# Varying a minibinder against an anti-sigma factor antagonist

The target is a bacterial anti-sigma factor antagonist.

Target sequence: MEGNILVIQVEEQRVDMVIARRFREMLAEQIKEHPRQIILDLTRASYFDSSALGALVAFLKDIRAYGGHLVLCNLSRSLLALLKLSKLDLLFDIKGSIEEAKSYMKSSVTG

Starting binder sequence: GSFYDFLGIDNGDDFEKFLKKNGLTAEQYAESVLVDSDLFKILSPEEKRLAIKDMAELYSGMFHGLPFSEKKENRMIRIGDRAMEENQ

All structures and outcomes described here are model predictions, and none comes from an experiment.

## Step 1

Q: What happens with E to M at position 70, in the binder's sixth helix?

A: The variant scores far below the reference, the best design so far, which here is the starting binder. E70 forms a salt bridge with target R14 and rests against target Y47. With methionine, the binder cannot be placed reliably. Losing the charge that pairs with R14 is a likely cause, and E70 stays.

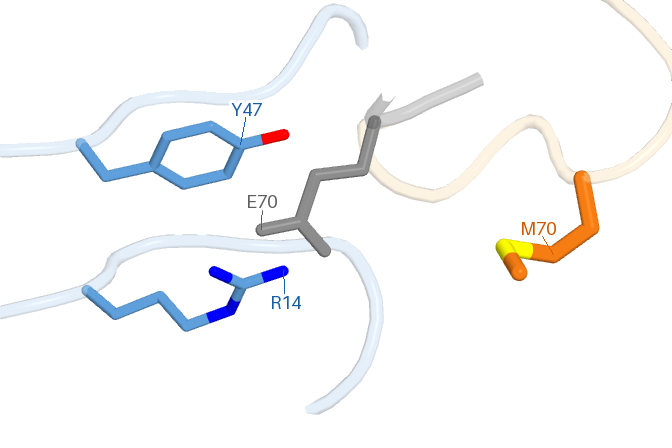
E to M at position 70, overlaid on the reference pose, with the old side chain gray, the new one orange and target R14 and Y47 blue. Dashes in these pictures mark polar contacts in a single prediction; the text counts only contacts that most of the models share.

## Step 2

Q: How does the binder fare with P to I at position 67, in a loop, plus G to Y at position 80, in helix 6?

A: The pair is expected to hurt and is dropped. P67 lies against target M17, while G80 only grazes target A81 and L85. The variant's placement is uncertain. Isoleucine may loosen the loop, or tyrosine may be too bulky, but the two effects cannot be separated.

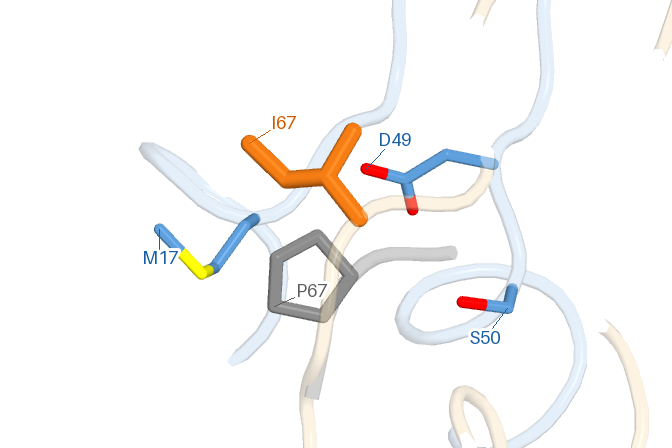
P to I at position 67, with target M17, D49 and S50.

## Step 3

Q: What does M to R at position 55, in helix 5, do?

A: It is predicted to diminish binding sharply, so M55 remains. Methionine sits against target L85 and S86, and the arginine variant has no dependable bound arrangement. A long, positively charged side chain is probably hard to accommodate beside the nonpolar L85.

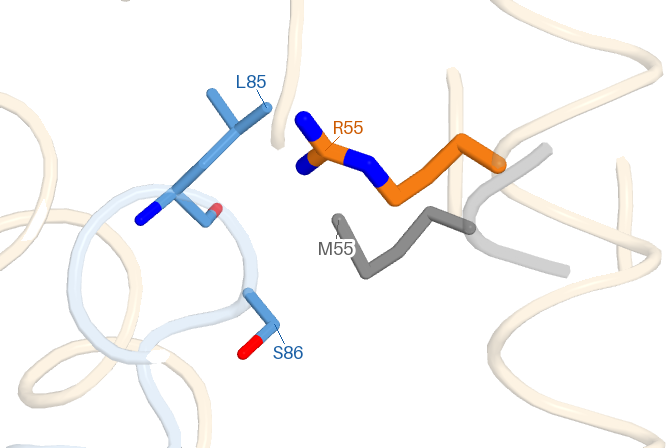
M to R at position 55, overlaid on the reference pose, with target L85 and S86.

## Step 4

Q: What follows from V to D at position 33, in helix 3?

A: The mutation is computed to be strongly unfavorable and is set aside. V33 leans on target K87. Although aspartate could in principle pair with that lysine, no convincing complex emerges. Valine may suit the hydrocarbon part of the lysine, or aspartate may unsettle the binder's own helix.

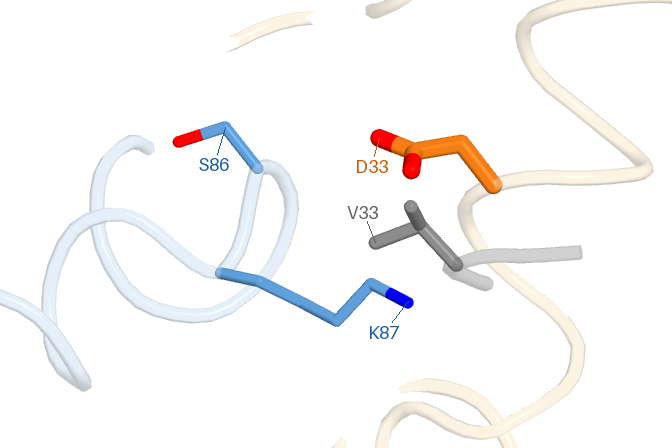
V to D at position 33, with target S86 and K87.

## Step 5

Q: How does I to G at position 9, in the loop after helix 1, compare?

A: It scores below the reference, and I9 is retained. The isoleucine only brushes target K61, so its contacts do little to explain why the variant's placement becomes doubtful. Glycine might make the loop too flexible or remove support within the binder.

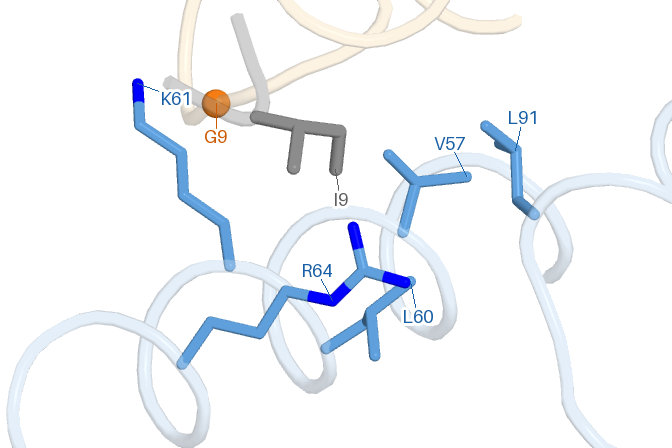
I to G at position 9, overlaid on the reference pose, with target V57, L60, K61, R64 and L91.

## Step 6

Q: What comes of L to W at position 39, in helix 4, together with M to H at position 62, in helix 5?

A: The combination is expected to hurt badly, and neither mutation is kept. L39 contacts target K84, while M62 nestles among target S50, L53, G54 and L88. The variant yields no trustworthy interface. A polar histidine may fit that largely nonpolar patch poorly, though the bulk of tryptophan could also be responsible.

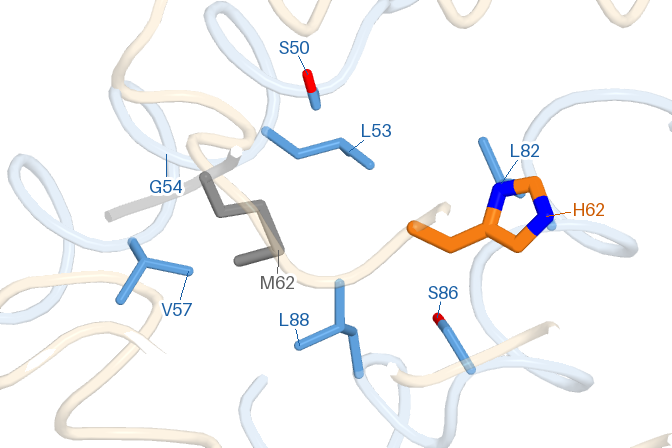
M to H at position 62, overlaid on the reference pose, with target residues including S50, L53, G54 and L88.

## Step 7

Q: What about L to V at position 66 and S to P at position 69, both in the loop before helix 6?

A: This variant scores far below the reference and is discarded. The backbone of L66 hydrogen-bonds to target S50, whereas S69 has no persistent target contact. How the variant would dock is unclear. Both branched valine and cyclic proline restrict the backbone, so either might distort the loop that meets S50.

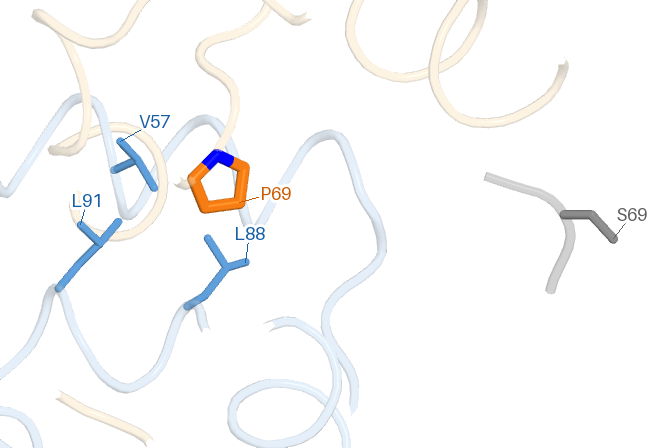
S to P at position 69, overlaid on the reference pose, with target V57, L88 and L91.

## Step 8

Q: What is the effect of G to D at position 8, in helix 1, with E to I at position 73, in helix 6?

A: The pair is predicted to boost binding greatly, and this variant becomes the reference. D8, like the glycine, only skims target K61. I73 meets target Y47 and L82 as glutamate does, but a nonpolar side chain plausibly suits them better. Elsewhere, binder D36 gains a salt bridge to target K87, binder S37 settles against that lysine, and binder M84 reaches target R77. Neither mutation can be credited alone.

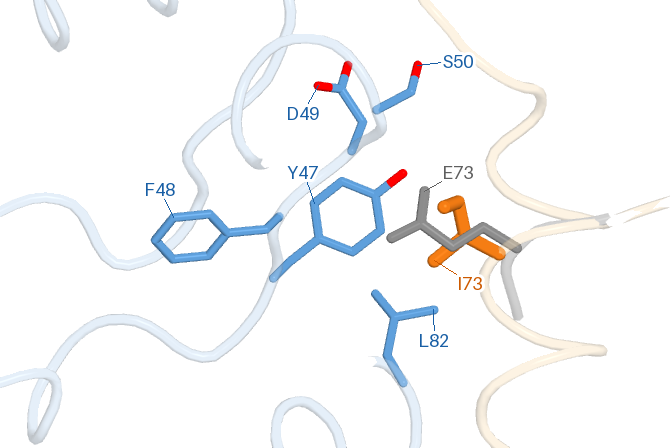
E to I at position 73, with target Y47, F48, D49, S50 and L82.

## Step 9

Q: How do F to Y at position 3, in helix 1, and M to G at position 76, in helix 6, fare together?

A: They are computed to be highly unfavorable, leaving the reference unchanged. F3 lies against target K87, L88 and L91, and M76 covers target L82 and L85. The new contacts cannot be assigned with confidence. Glycine removes nonpolar surface and tends to weaken helices, while tyrosine brings a hydroxyl near leucines; either could account for the decline.

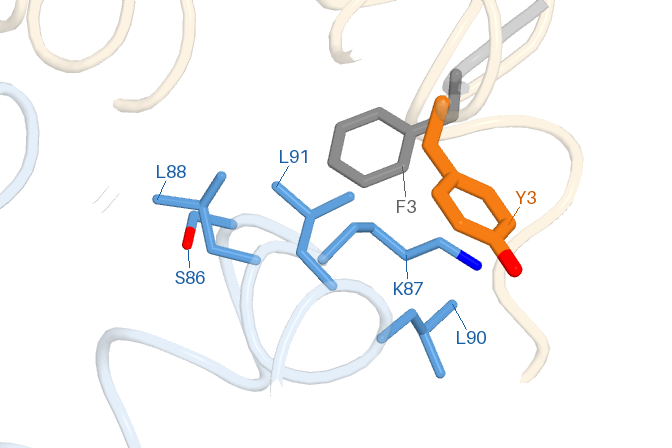
F to Y at position 3, with target S86, K87, L88, L90 and L91.

## Step 10

Q: What happens with L to R at position 66, in the loop before helix 6?

A: The variant scores about level with the reference, which keeps L66. Arginine preserves the backbone hydrogen bond to target S50. Because that bond uses the binder's main chain, it can apparently survive a very different side chain.

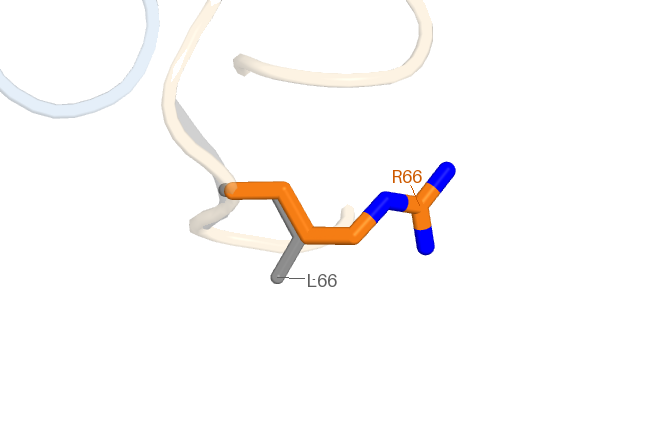
L to R at position 66, with no target residue close enough to be drawn.

## Step 11

Q: What does F to I at position 3, in helix 1, do?

A: It is expected to help a great deal and joins the reference. I3 keeps the contacts with target K87, L88 and L91 and adds L90. Binder Y4 now rests on L90 and hydrogen-bonds to its backbone. A backbone hydrogen bond to target K61 passes from binder L7 to F6, while L7 draws away from K61 and F6 from L91. The smaller, branched isoleucine seems to let helix 1 fit this leucine patch better.

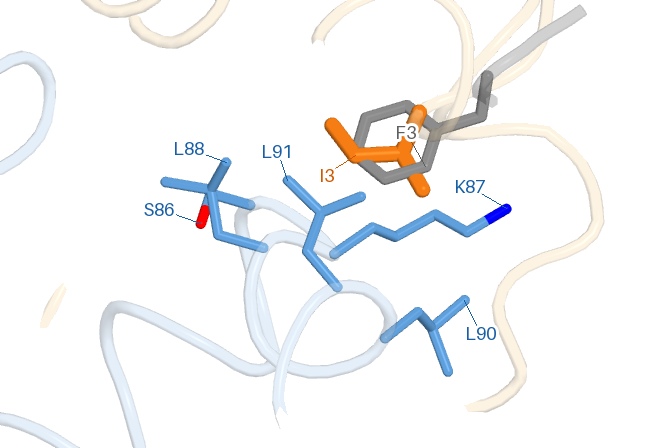
F to I at position 3, with target S86, K87, L88, L90 and L91.

## Step 12

Q: How does D to K at position 81, in helix 6, compare?

A: The charge reversal is computed to be roughly neutral and is not adopted. D81 lies against target R77, forming a salt bridge and a backbone hydrogen bond. K81 loses both bonds but still touches R77, and it contacts and hydrogen-bonds to target S78. The new interactions may offset the lost ones.

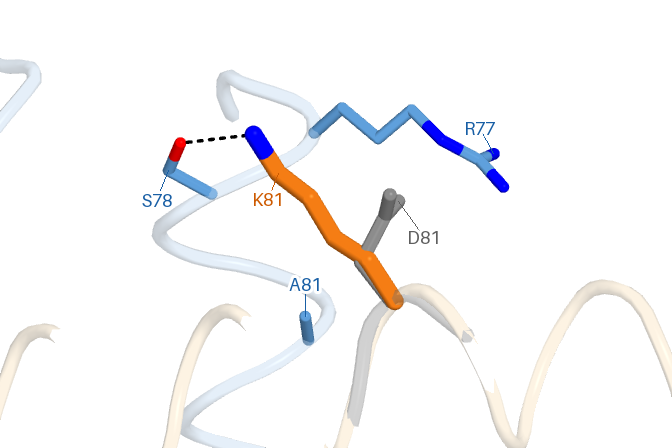
D to K at position 81, with target R77, S78 and A81.

## Step 13

Q: And what of D to L at position 81?

A: Predicted binding is essentially unchanged, so D81 stays. Leucine gives up the salt bridge and backbone hydrogen bond to target R77, resting instead against R77 and A81. That salt bridge appears replaceable, perhaps because other contacts along this target helix serve equally well.

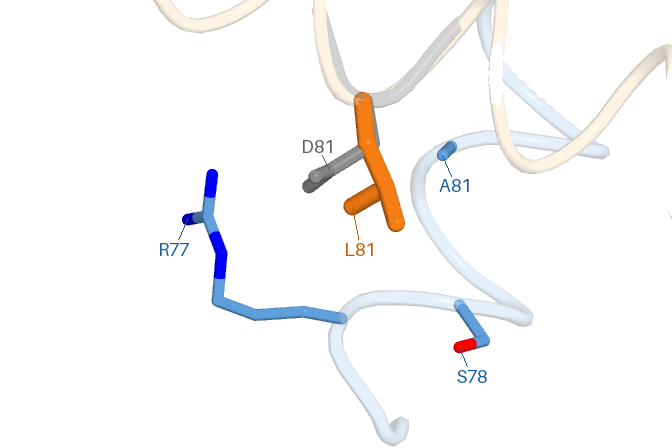
D to L at position 81, with target R77, S78 and A81.

## Step 14

Q: What follows from F to M at position 68, in the loop before helix 6?

A: The variant scores above the reference and replaces it. Both residues hydrogen-bond to target S50 through their backbone. Nearby, binder L66 gains a main-chain hydrogen bond with the backbone of target S51. Farther off, binder V33 stops leaning on target K87, and binder D81 loses its backbone bond to target R77. Flexible methionine may let the loop seat more closely, an indirect benefit.

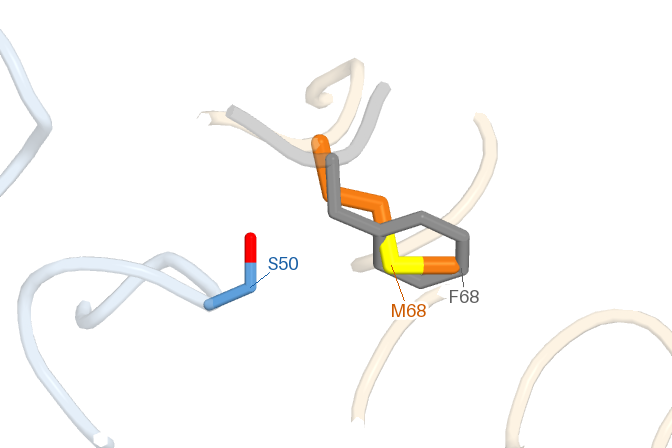
F to M at position 68, with target S50.

## Step 15

Q: What is the effect of L to F at position 66, in the same loop?

A: It is expected neither to help nor to hurt, and L66 remains. F66 holds the backbone bond to target S50 but loses the one to S51, while binder D81 regains its backbone bond to target R77. As with arginine, the side chain seems to contribute little directly.

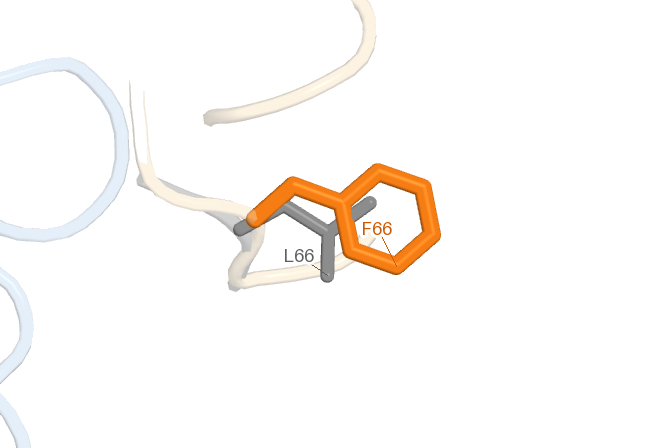
L to F at position 66, with no target residue near enough to appear.

## Step 16

Q: How does the binder fare with M to N at position 55, in helix 5?

A: It scores about the same as the reference, which retains M55. Asparagine stays against target S86 and trades methionine's nonpolar contact with target L85 for a hydrogen bond to that residue's backbone. Binder V33 again rests on target K87. A compact, uncharged polar group apparently fits where arginine does not.

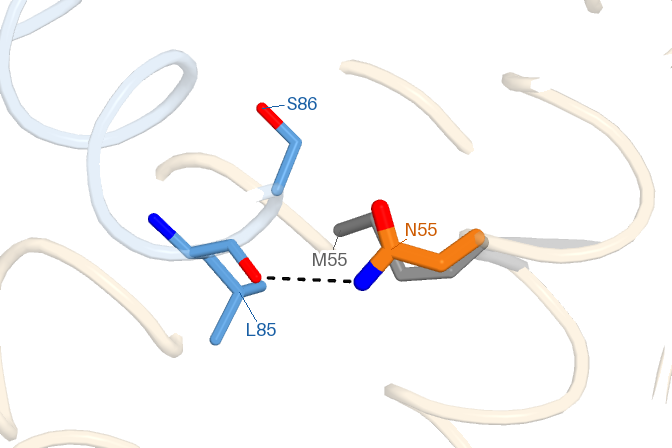
M to N at position 55, with target L85 and S86.

## Step 17

Q: What comes of L to W at position 39, in helix 4, with I to Y at position 73, in helix 6?

A: The pair is predicted to diminish binding severely and is dropped. Position 39 leaves target K84 to lie against L85 and hydrogen-bond to its backbone. Position 73 keeps target Y47 but exchanges D49 for L82. Binder V33, Y59 and I77 gain packing with target K87, S86 and L82, respectively. However, binder Y4 loses its hydrogen bond to target L90, and binder L34 and S37 part from K87. The larger rings may shift the whole interface. W39 also features in step 6, which makes it suspect, but it is never tested alone.

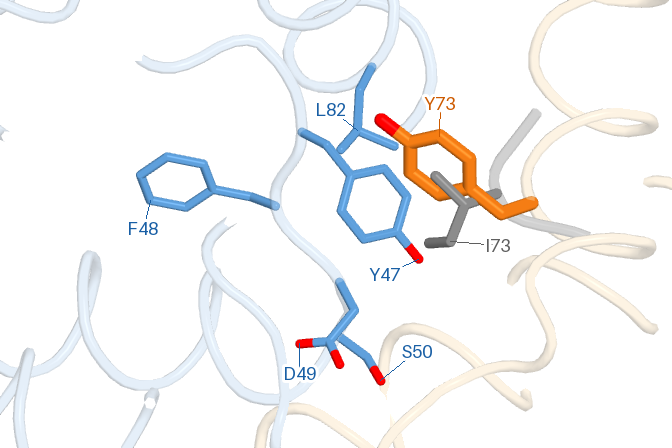
I to Y at position 73, with target Y47, F48, D49, S50 and L82.

## Step 18

Q: What about M to T at position 55, in helix 5, with G to A at position 80, in helix 6?

A: Together they are computed to be about neutral and are not carried forward. T55 keeps contact with target S86 but loses L85, while A80 sits against target A81 and L85, which glycine hardly reaches. Binder A51, V33 and L34 gain packing with target L85, K87 and S86, respectively; binder L7 loses target L91, and I73 loses target D49. These gains and losses may cancel.

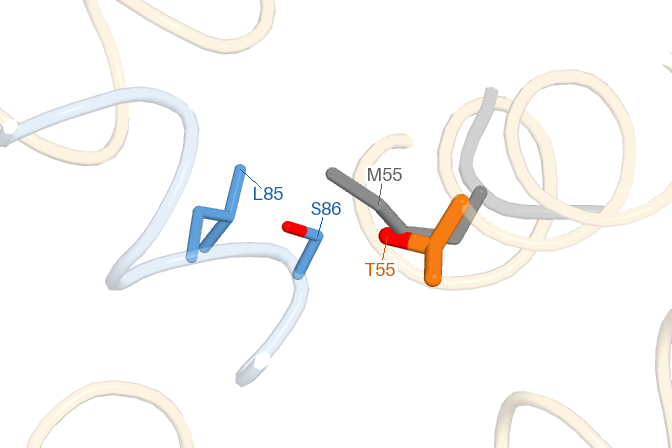
M to T at position 55, with target L85 and S86.

## The best design and what the target wants

The best design is the reference from step 14, which scores far above the start. It carries F to I at position 3, G to D at position 8, F to M at position 68 and E to I at position 73.

Final binder sequence: GSIYDFLDIDNGDDFEKFLKKNGLTAEQYAESVLVDSDLFKILSPEEKRLAIKDMAELYSGMFHGLPMSEKKINRMIRIGDRAMEENQ

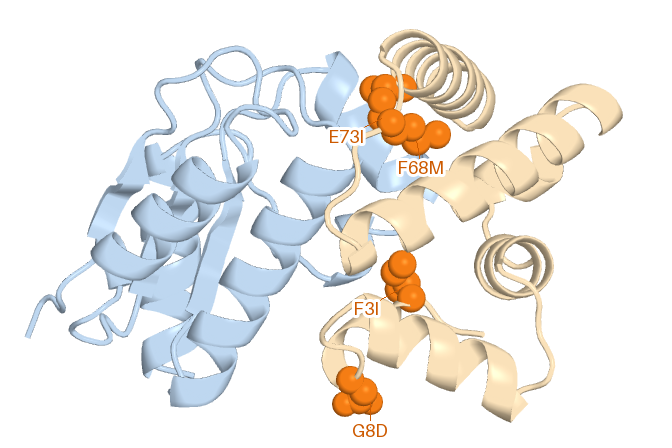
The whole final complex, with the target pale blue, the binder pale orange and side chains that differ from the start as orange spheres.

The predictions favor medium-sized nonpolar side chains over the target's leucine-rich surface. Binder I3, supported by Y4, F6 and L7, covers target L88, L90 and L91. Binder M62 sits by target L53 and G54, M76 by target L82 and L85, and I73 by target Y47. Of these, only I3 is backed by a single mutation.

Around that surface, they favor an acidic residue at position 70 for target R14, and a loop at positions 66 to 68 whose backbone can bond to target S50 and S51, with methionine preferred over phenylalanine at 68. Binder D10 and D36 add modelled salt bridges to target K61 and K87. There is latitude at position 81 (D, K or L), position 66 (L, R or F) and position 55 (M or N, or T alongside A80).

The predictions disfavor methionine at 70, arginine at 55, aspartate at 33 and, less strongly, glycine at 9. Tryptophan at 39, histidine at 62, proline at 69, tyrosine at 73 or 80 and glycine at 76 also call for caution, although each appears only alongside another mutation that may bear the blame.